# Side-chain swaps in a nanobody against an archaeal PaREP1/PaREP8 protein

The target is an archaeal PaREP1/PaREP8 family protein from Thermoproteaceae.

Target sequence: MDIKYSREELALFASGYGVVTAIRQLAKTMASPAKCGVYISAVDMYRIAERLGIAAMPRNDRQWFFEEVMKTAFDAEKLPQLLAELRQLVKSRLEELSALTRQYPRSGRFLEWSLNRGQELLRRIDDVERAYMRFLSYKAKL

Starting nanobody, numbered sequentially along the chain: QVQLVESGGGLVQAEGSLRLSCLVSGDVSYIFNMGWYRQAPGKQREFVARIITRSDIKYADSVRGRFTISKDNSKKTLYLQMGSLQPEDTAVYYCRLLYEGSYWGQGTQVTVSS

A model of the two together, with the target as the first chain:
Amino acid sequence: MDIKYSREELALFASGYGVVTAIRQLAKTMASPAKCGVYISAVDMYRIAERLGIAAMPRNDRQWFFEEVMKTAFDAEKLPQLLAELRQLVKSRLEELSALTRQYPRSGRFLEWSLNRGQELLRRIDDVERAYMRFLSYKAKL
Amino acid sequence: QVQLVESGGGLVQAEGSLRLSCLVSGDVSYIFNMGWYRQAPGKQREFVARIITRSDIKYADSVRGRFTISKDNSKKTLYLQMGSLQPEDTAVYYCRLLYEGSYWGQGTQVTVSS
């Protein structure tokens, strides 16, 4: 591969702050019912954190809490496991929503909007994973 | 804007201990990829220790076993616990935050007398 990055870009990739930025965007999307299409509660995230042994207490708003859990997981080197849990939860909620679309066809346009937003949430999870893989790739080169 | 402020330096006898602190202020909500460097008079700044995640730590050979780097994200503070200090450890100690480039503190003087 012949792609060359500047020293500043390599420093950013290796710093971990690219991952933090992606986490913030994901947390913002998850906390917005109008943007998400599925609902992820603070309890949902707390249970994921608890299963992974991540110490985080729900306080402040949901966006802050989602961001804190994910940043703590990143620092604990448990972010891949957290993202896998979160992806499964989102997929389960999308499957439930898809079943409702078939059962109630008259609500199809609103349900389609919700499904599209939920698929965007999955893309945001992918964004965090890509940022994490880039971080892993470049941290050793500094 | 990010600022780094070191503290905890001073005069100590050989074989003594000191704990340096580096407080990170500004628009950084979580600290990653930080380190300590030192510069003795007339010499180039040299690497001492680095921490990226809480368990991804590296030390210079000259301090391994004597110094311990750690961080406390709740306080946005980086630490360097220095033990078994020798006169050769005398230097100005700087903390560094790696972001898109390097942010440096102003330094704290450590002087080890025999």
């Amino acid at each position: 591969m012949d792609i060359k990055y500047s020293r500043e870009e390599l420093a950013l990739f290796a710093s971990g702050y690219g991952v933090v930025t992606a986490i913030r965007q994901l947390a913002k999307t998850m906390a917005s019912p109008a943007k998400c299409g599925v609902y992820i509660s603070a309890v949902d995230m707390y249970r994921i954190a608890e299963r992974l042994g991540i110490a985080a207490m729900p306080r402040n708003d949901r966006q802050w809490f989602f961001e804190e859990v994910m940043k703590t997981a990143f620092d604990a080197e448990k972010l891949p496991q957290l993202l896998a849990e979160l992806r499964q939860l989102v997929k389960s909620r999308l499957e439930e929503l898809s079943a409702l679309t078939r059962q109630y066809p008259r609500s199809g346009r609103f349900l389609e909007w919700s499904l599209n937003r939920g698929q965007e949430l999955l893309r945001r999870i992918d964004d965090v994973e890509r940022a994490y893989m880039r971080f892993l790739s470049y941290k050793a080169k500094l | 804007q990010v600022q780094l402020v070191e503290s905890g330096g001073g005069l100590v006898q050989a074989e003594g201990s000191l704990r340096l602190s580096c407080l990170v202020s500004g628009d950084v909500s979580y600290i990653f990829n930080m380190g300590w460097y030192r510069q003795a008079p007339g010499k180039q700044r040299e690497f001492v220790a680095r921490i990226i995640t809480r368990s991804d730590i590296k030390y210079a050979d000259s301090v391994r076993g004597r110094f311990t780097i750690s961080k406390d994200n709740s306080k946005k503070t980086l630490y360097l616990q220095m033990g078994s200090l020798q006169p050769e450890d005398t230097a100005v100690y700087y903390c560094r935050l790696l972001y898109e480039g390097s942010y440096w503190g102003q330094g704290t003087q450590v002087t080890v007398s025999s």

All structures and binding effects here are model predictions, and experiments might show otherwise.

## The CDR loops and the target's Tyr17, Asp75 and Glu77

After Tyr30→Arg + Thr53→Val + Leu98→Ile, predicted affinity was lower than that of the starting design. The binder's Tyr30 had rested on the target's Lys71, Thr53 had hydrogen-bonded to the target's Glu77, and Leu98 had only grazed its Tyr17. Valine cannot make that side-chain bond, but the mutant had no reliable pose, and no single swap could be blamed.

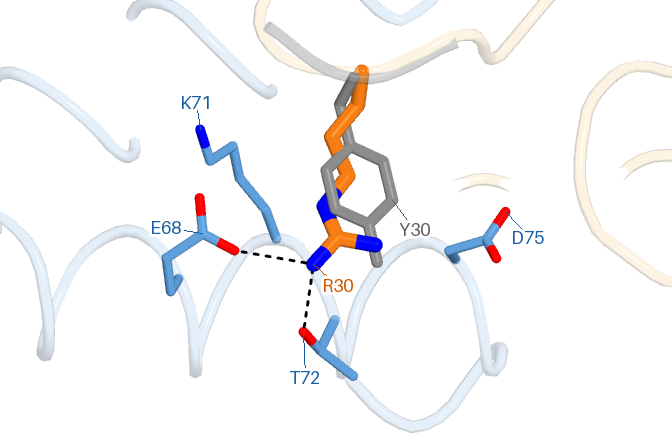
Tyr30→Arg near the target's Lys71 and Asp75, with the old side chain gray, the new one orange and target residues blue. Only one of the repeated predictions is pictured each time, with dashes for its possible hydrogen bonds; the discussion ignores those that don't recur across predictions.

With Tyr99→Gly in place, the target was predicted to be engaged less well than by the starting design. This CDR3 ring had lain against the target's Tyr17. Glycine offers no side chain and loosens the backbone, either of which might explain why no dependable pose emerged.

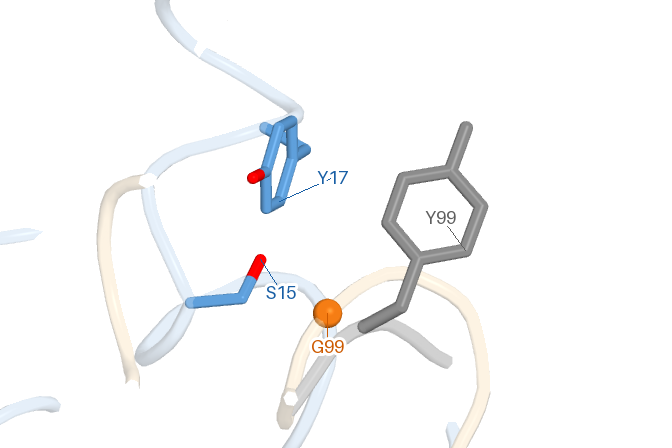
Tyr99→Gly laid onto the earlier pose, beside the target's Ser15 and Tyr17.

If Asn33→Gly + Arg54→Gly + Leu97→Met was made, binding was expected to be poorer. In CDR2, Arg54 had packed on the target's Asp75 and Ala76 and formed a salt bridge with Asp75, while the other two residues had made little contact. Losing the arginine was a plausible cause, though the swaps came together and the new pose was uncertain.

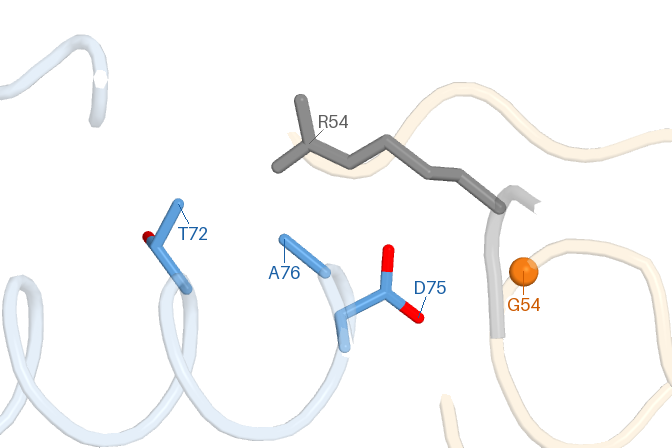
Arg54→Gly beside the target's Asp75 and Ala76.

What Phe32→Pro + Thr53→Ser + Arg54→Ala produced was much weaker predicted binding. In CDR1, Phe32 had packed on the target's Tyr17 and Phe74 and made a backbone hydrogen bond to Tyr17. Proline restricts the backbone, serine trims the packing surface and alanine cannot pair with the target's Asp75. Any of these could have left the complex so poorly defined.

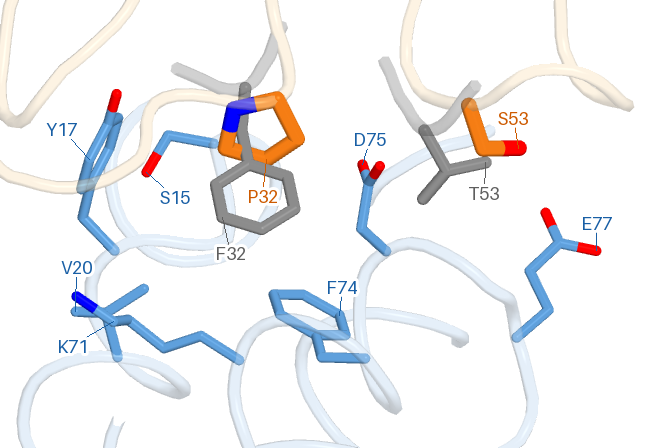
Phe32→Pro + Thr53→Ser laid onto the earlier pose, near the target's Tyr17, Phe74 and Glu77.

After Asp56→Gln, computed affinity fell. This CDR2 aspartate had formed a salt bridge with the target's Lys139 while sitting near the like charge of its Glu77. The neutral mutant could not be placed reliably, suggesting that the attraction had outweighed the repulsion.

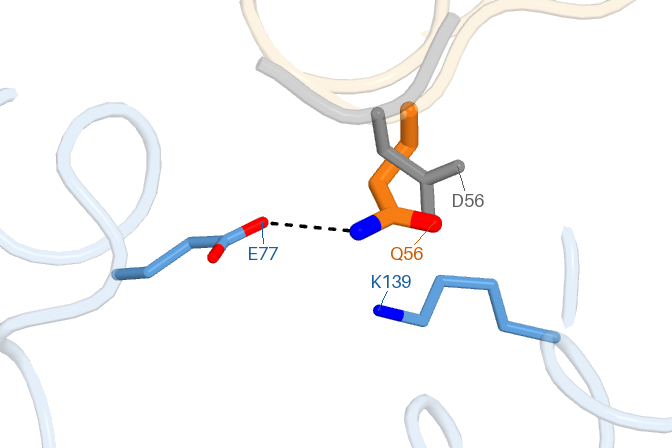
Asp56→Gln beside the target's Glu77 and Lys139.

With Leu97→Pro in place, modelled engagement was far worse, and the starting design remained the best so far. Leu97 had only brushed the target's Tyr17, so contacts did not explain the loss of a credible pose. Proline may have distorted the base of CDR3.

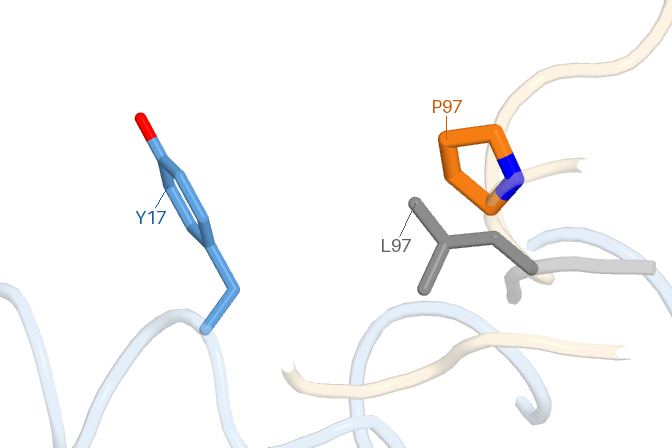
Leu97→Pro near the target's Tyr17.

## CDR1 and CDR3 along the target's Glu8 to Arg24

If Ser29→Glu + Leu98→His + Glu100→Gln was made, binding was expected to be better, and this mutant became the best design so far. All three positions had made little or no contact. Now Glu29 formed a salt bridge with the target's Arg24, despite the like charge of its nearby Glu67. His98 packed on the target's Ala11 and Leu12, and Gln100 both packed on and hydrogen-bonded to its Tyr17.

The pose also shifted. The binder's Asn33 bonded to the target's Ala11 backbone, Arg96 paired with the target's Glu8, and Ile52 reached its Lys139, while Phe32 stopped packing on its Tyr17. The gain could be credited only to the set of swaps.

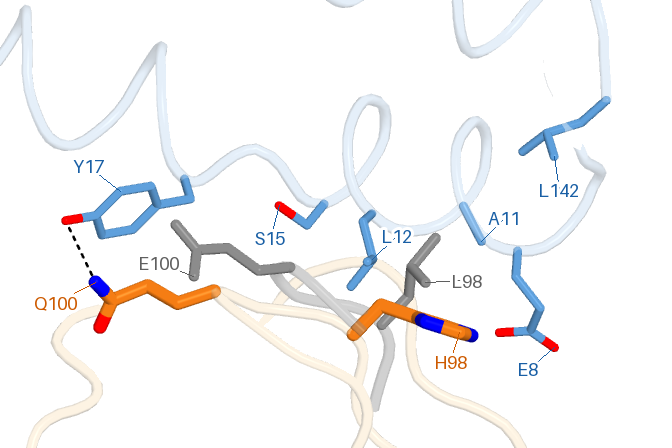
Leu98→His + Glu100→Gln near the target's Ala11, Leu12 and Tyr17.

What Glu29→Gly produced was essentially unaltered predicted binding, so Glu29 stayed. The salt bridge to the target's Arg24 and the repulsion from its Glu67 gave way to a backbone hydrogen bond with its Lys71. Either these changes balanced out or the glutamate had contributed little.

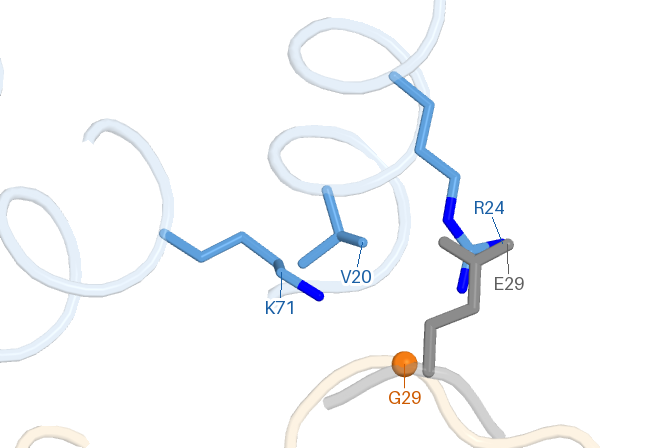
Glu29→Gly near the target's Arg24 and Lys71.

After Tyr30→Arg, this time alone, predicted affinity was far below that of the best design so far. The tyrosine had packed on the target's Lys71 and Asp75, and the mutant found no trustworthy pose. A flexible, positive side chain was probably a poor substitute for a flat ring beside a lysine.

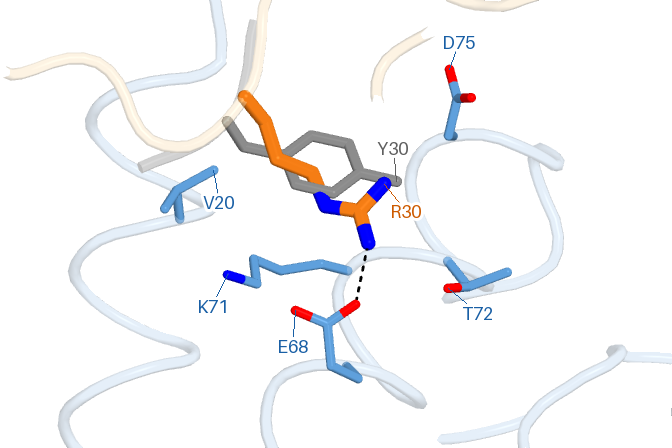
Tyr30→Arg beside the target's Lys71 and Asp75.

## Binder positions 52 and 99

With Ile52→Val in place, the target was predicted to be engaged far less well. This CDR2 isoleucine had packed on the target's Phe135 and Lys139. Valine is only one carbon smaller, yet the pose became unreliable, hinting that this hydrophobic contact needed the longer side chain.

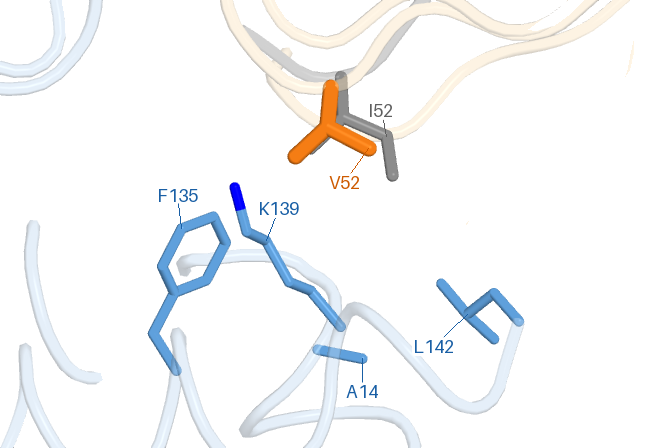
Ile52→Val beside the target's Phe135 and Lys139.

If Ile52→Pro + Tyr99→Phe + Gly101→Asp was made, binding was expected to be much poorer. Proline replaced the side chain facing the target's Phe135, phenylalanine removed the hydroxyl from the ring on its Tyr17, and aspartate added charge where glycine had skimmed its Leu12. No clear pose emerged, and the mutant said little about any one swap.

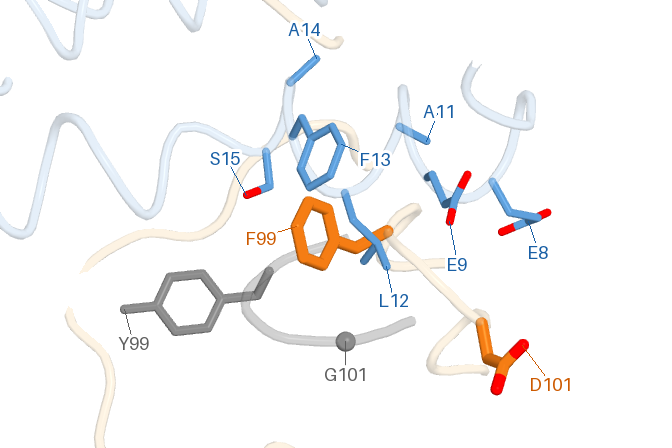
Tyr99→Phe + Gly101→Asp laid onto the earlier pose, near the target's Glu8, Leu12 and Ser15.

What Tyr99→Gln produced was far weaker modelled binding. Glutamine still touched the target's Tyr17, but its backbone hydrogen bond went there instead of to the target's Ser15. The nanobody shifted, bringing framework residues Tyr37 and Arg45 onto the target's Ile3, while Tyr30 and Phe32 left the target's Asp75 and Asn33 lost its bond. The ring had apparently helped anchor the pose.

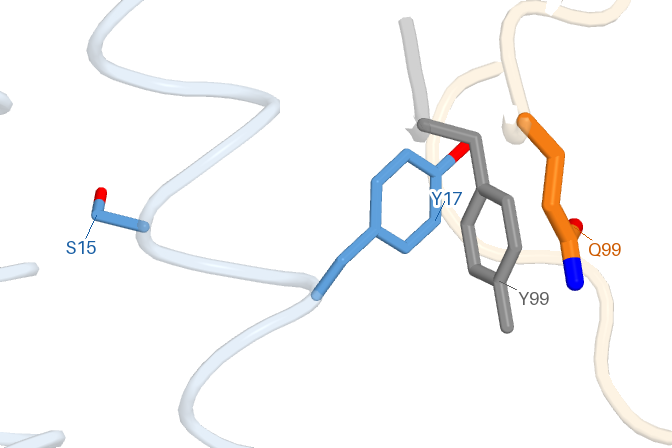
Tyr99→Gln beside the target's Ser15 and Tyr17.

After Tyr99→Trp, predicted affinity was higher, and the swap was carried forward. Tryptophan kept the backbone hydrogen bond to the target's Ser15 and extended the packing from its Tyr17 to Gly16 and Val20. The binder's His98 also gained a hydrogen bond to the target's Glu8, and Glu29 no longer sat near its Glu67. The broader ring probably covered this largely nonpolar patch more fully.

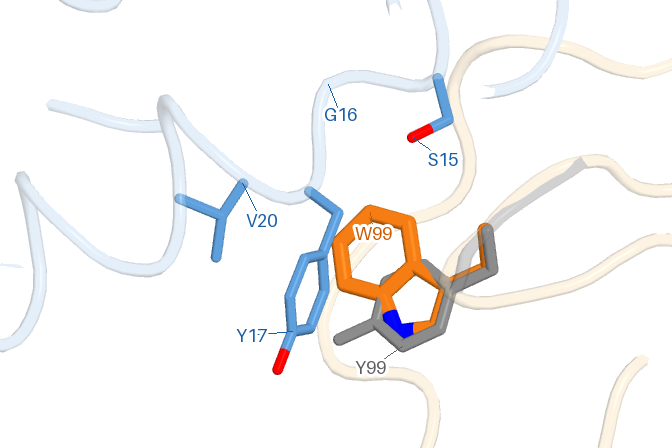
Tyr99→Trp beside the target's Ser15, Gly16, Tyr17 and Val20.

## The loops around the target's Ala11, Ser15 and Phe74

With Asn33→Ala in place, computed engagement was far worse than for the best design so far. Alanine packed on the target's Ser15 but could not replace the amide's hydrogen bond to its Ala11 backbone. Trp99 lost its hold on the target's Ser15 and Gly16, and His98 lost its bond to the target's Glu8. New packing by the binder's Phe32 and Asp56 did not compensate, suggesting that this CDR1 asparagine helped seat CDR3.

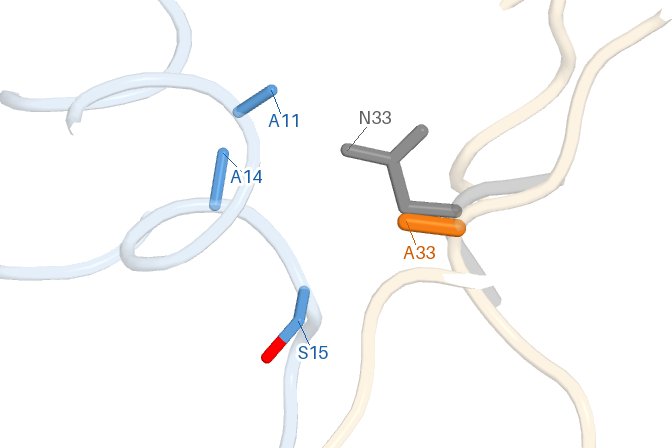
Asn33→Ala beside the target's Ala11, Ala14 and Ser15.

If His98→Leu + Trp99→Arg + Gln100→Gly was made, binding was expected to be far poorer. Leu98 packed on the target's Ala11 and Ser15 but could not bond to its Glu8. Arg99 retained only the contact with the target's Tyr17, and Gly100 gave up the glutamine's bond there. Although CDR1 regained contacts with Tyr17, the binder's Asn33 and Arg96 lost their partners, so the damage seemed widespread.

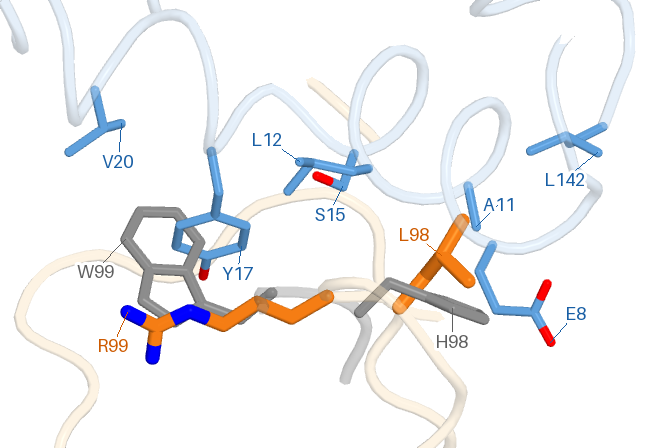
Trp99→Arg + His98→Leu near the target's Ala11, Ser15, Tyr17 and Val20.

What Phe32→Val produced was tighter predicted binding, giving a new best design so far. Phenylalanine had packed on the target's Val20, Phe74 and Asp75, whereas valine kept Phe74 and met Ser15 and Gly16. The binder's Tyr30 and Asn33 gained hydrogen bonds to the target's backbone at Lys71 and Ala14, respectively, and Asp56 no longer sat near the target's Glu77. His98 lost contact with the target's Glu8 and Leu12. The smaller side chain may have let CDR1 settle closer.

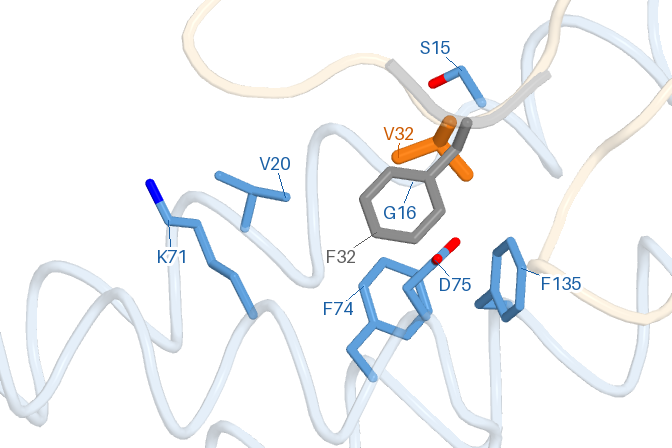
Phe32→Val near the target's Ser15, Gly16 and Phe74.

After Tyr30→Trp + Ile52→Val + Arg96→His, predicted affinity was much lower. Trp30 packed on the target's Val20 and Lys71 but lacked the tyrosine's hydrogen bond and its contact with the target's Asp75. Val52 touched the target's Phe135 but no longer its Lys139, and His96 lost the salt bridge to its Glu8. Ile52→Val had already fared badly alone, so the other swaps could not be judged separately.

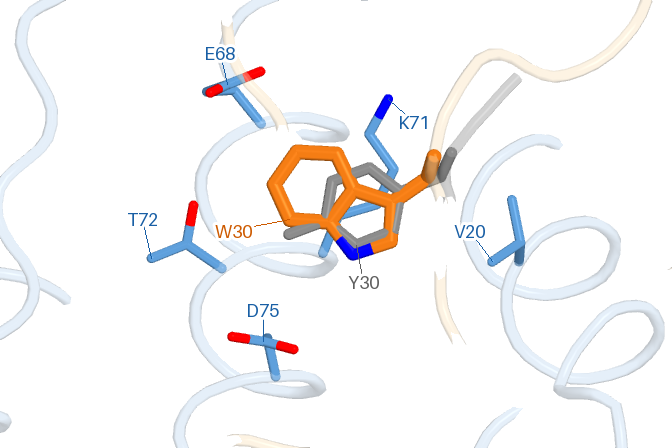
Tyr30→Trp near the target's Val20, Lys71 and Asp75.

## The whole interface

The best design overall carried Ser29→Glu + Phe32→Val + Leu98→His + Tyr99→Trp + Glu100→Gln. It had a confidently modelled interface and was predicted to bind far better than the start.

Final sequence: QVQLVESGGGLVQAEGSLRLSCLVSGDVEYIVNMGWYRQAPGKQREFVARIITRSDIKYADSVRGRFTISKDNSKKTLYLQMGSLQPEDTAVYYCRLHWQGSYWGQGTQVTVSS

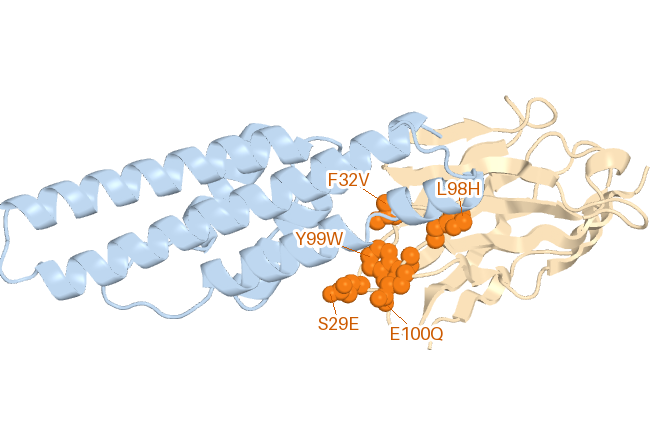
The final complex, with the target pale blue, the binder pale orange and side chains that differ from the start as orange spheres.

The predictions favored a large aromatic at binder position 99, over the target's Gly16, Tyr17 and Val20, and a compact hydrophobic residue at 32, against its Phe74. They also favored asparagine at 33 for bonding to the target's backbone, tyrosine at 30 against its Lys71, isoleucine at 52 against its Phe135, and aspartate at 56 opposite its Lys139.

Support for the binder's Thr53, Arg54, Arg96, His98 and Gln100 was less direct, since these changed only in combination. In the final model they met the target's Glu77, Asp75, Glu8, Ala11 and Tyr17, respectively. Position 29 accepted either glutamate or glycine.

The predictions argued against glycine or glutamine at binder position 99, arginine at 30, proline at 97, shortening Ile52, removing the amide of Asn33 and neutralizing Asp56.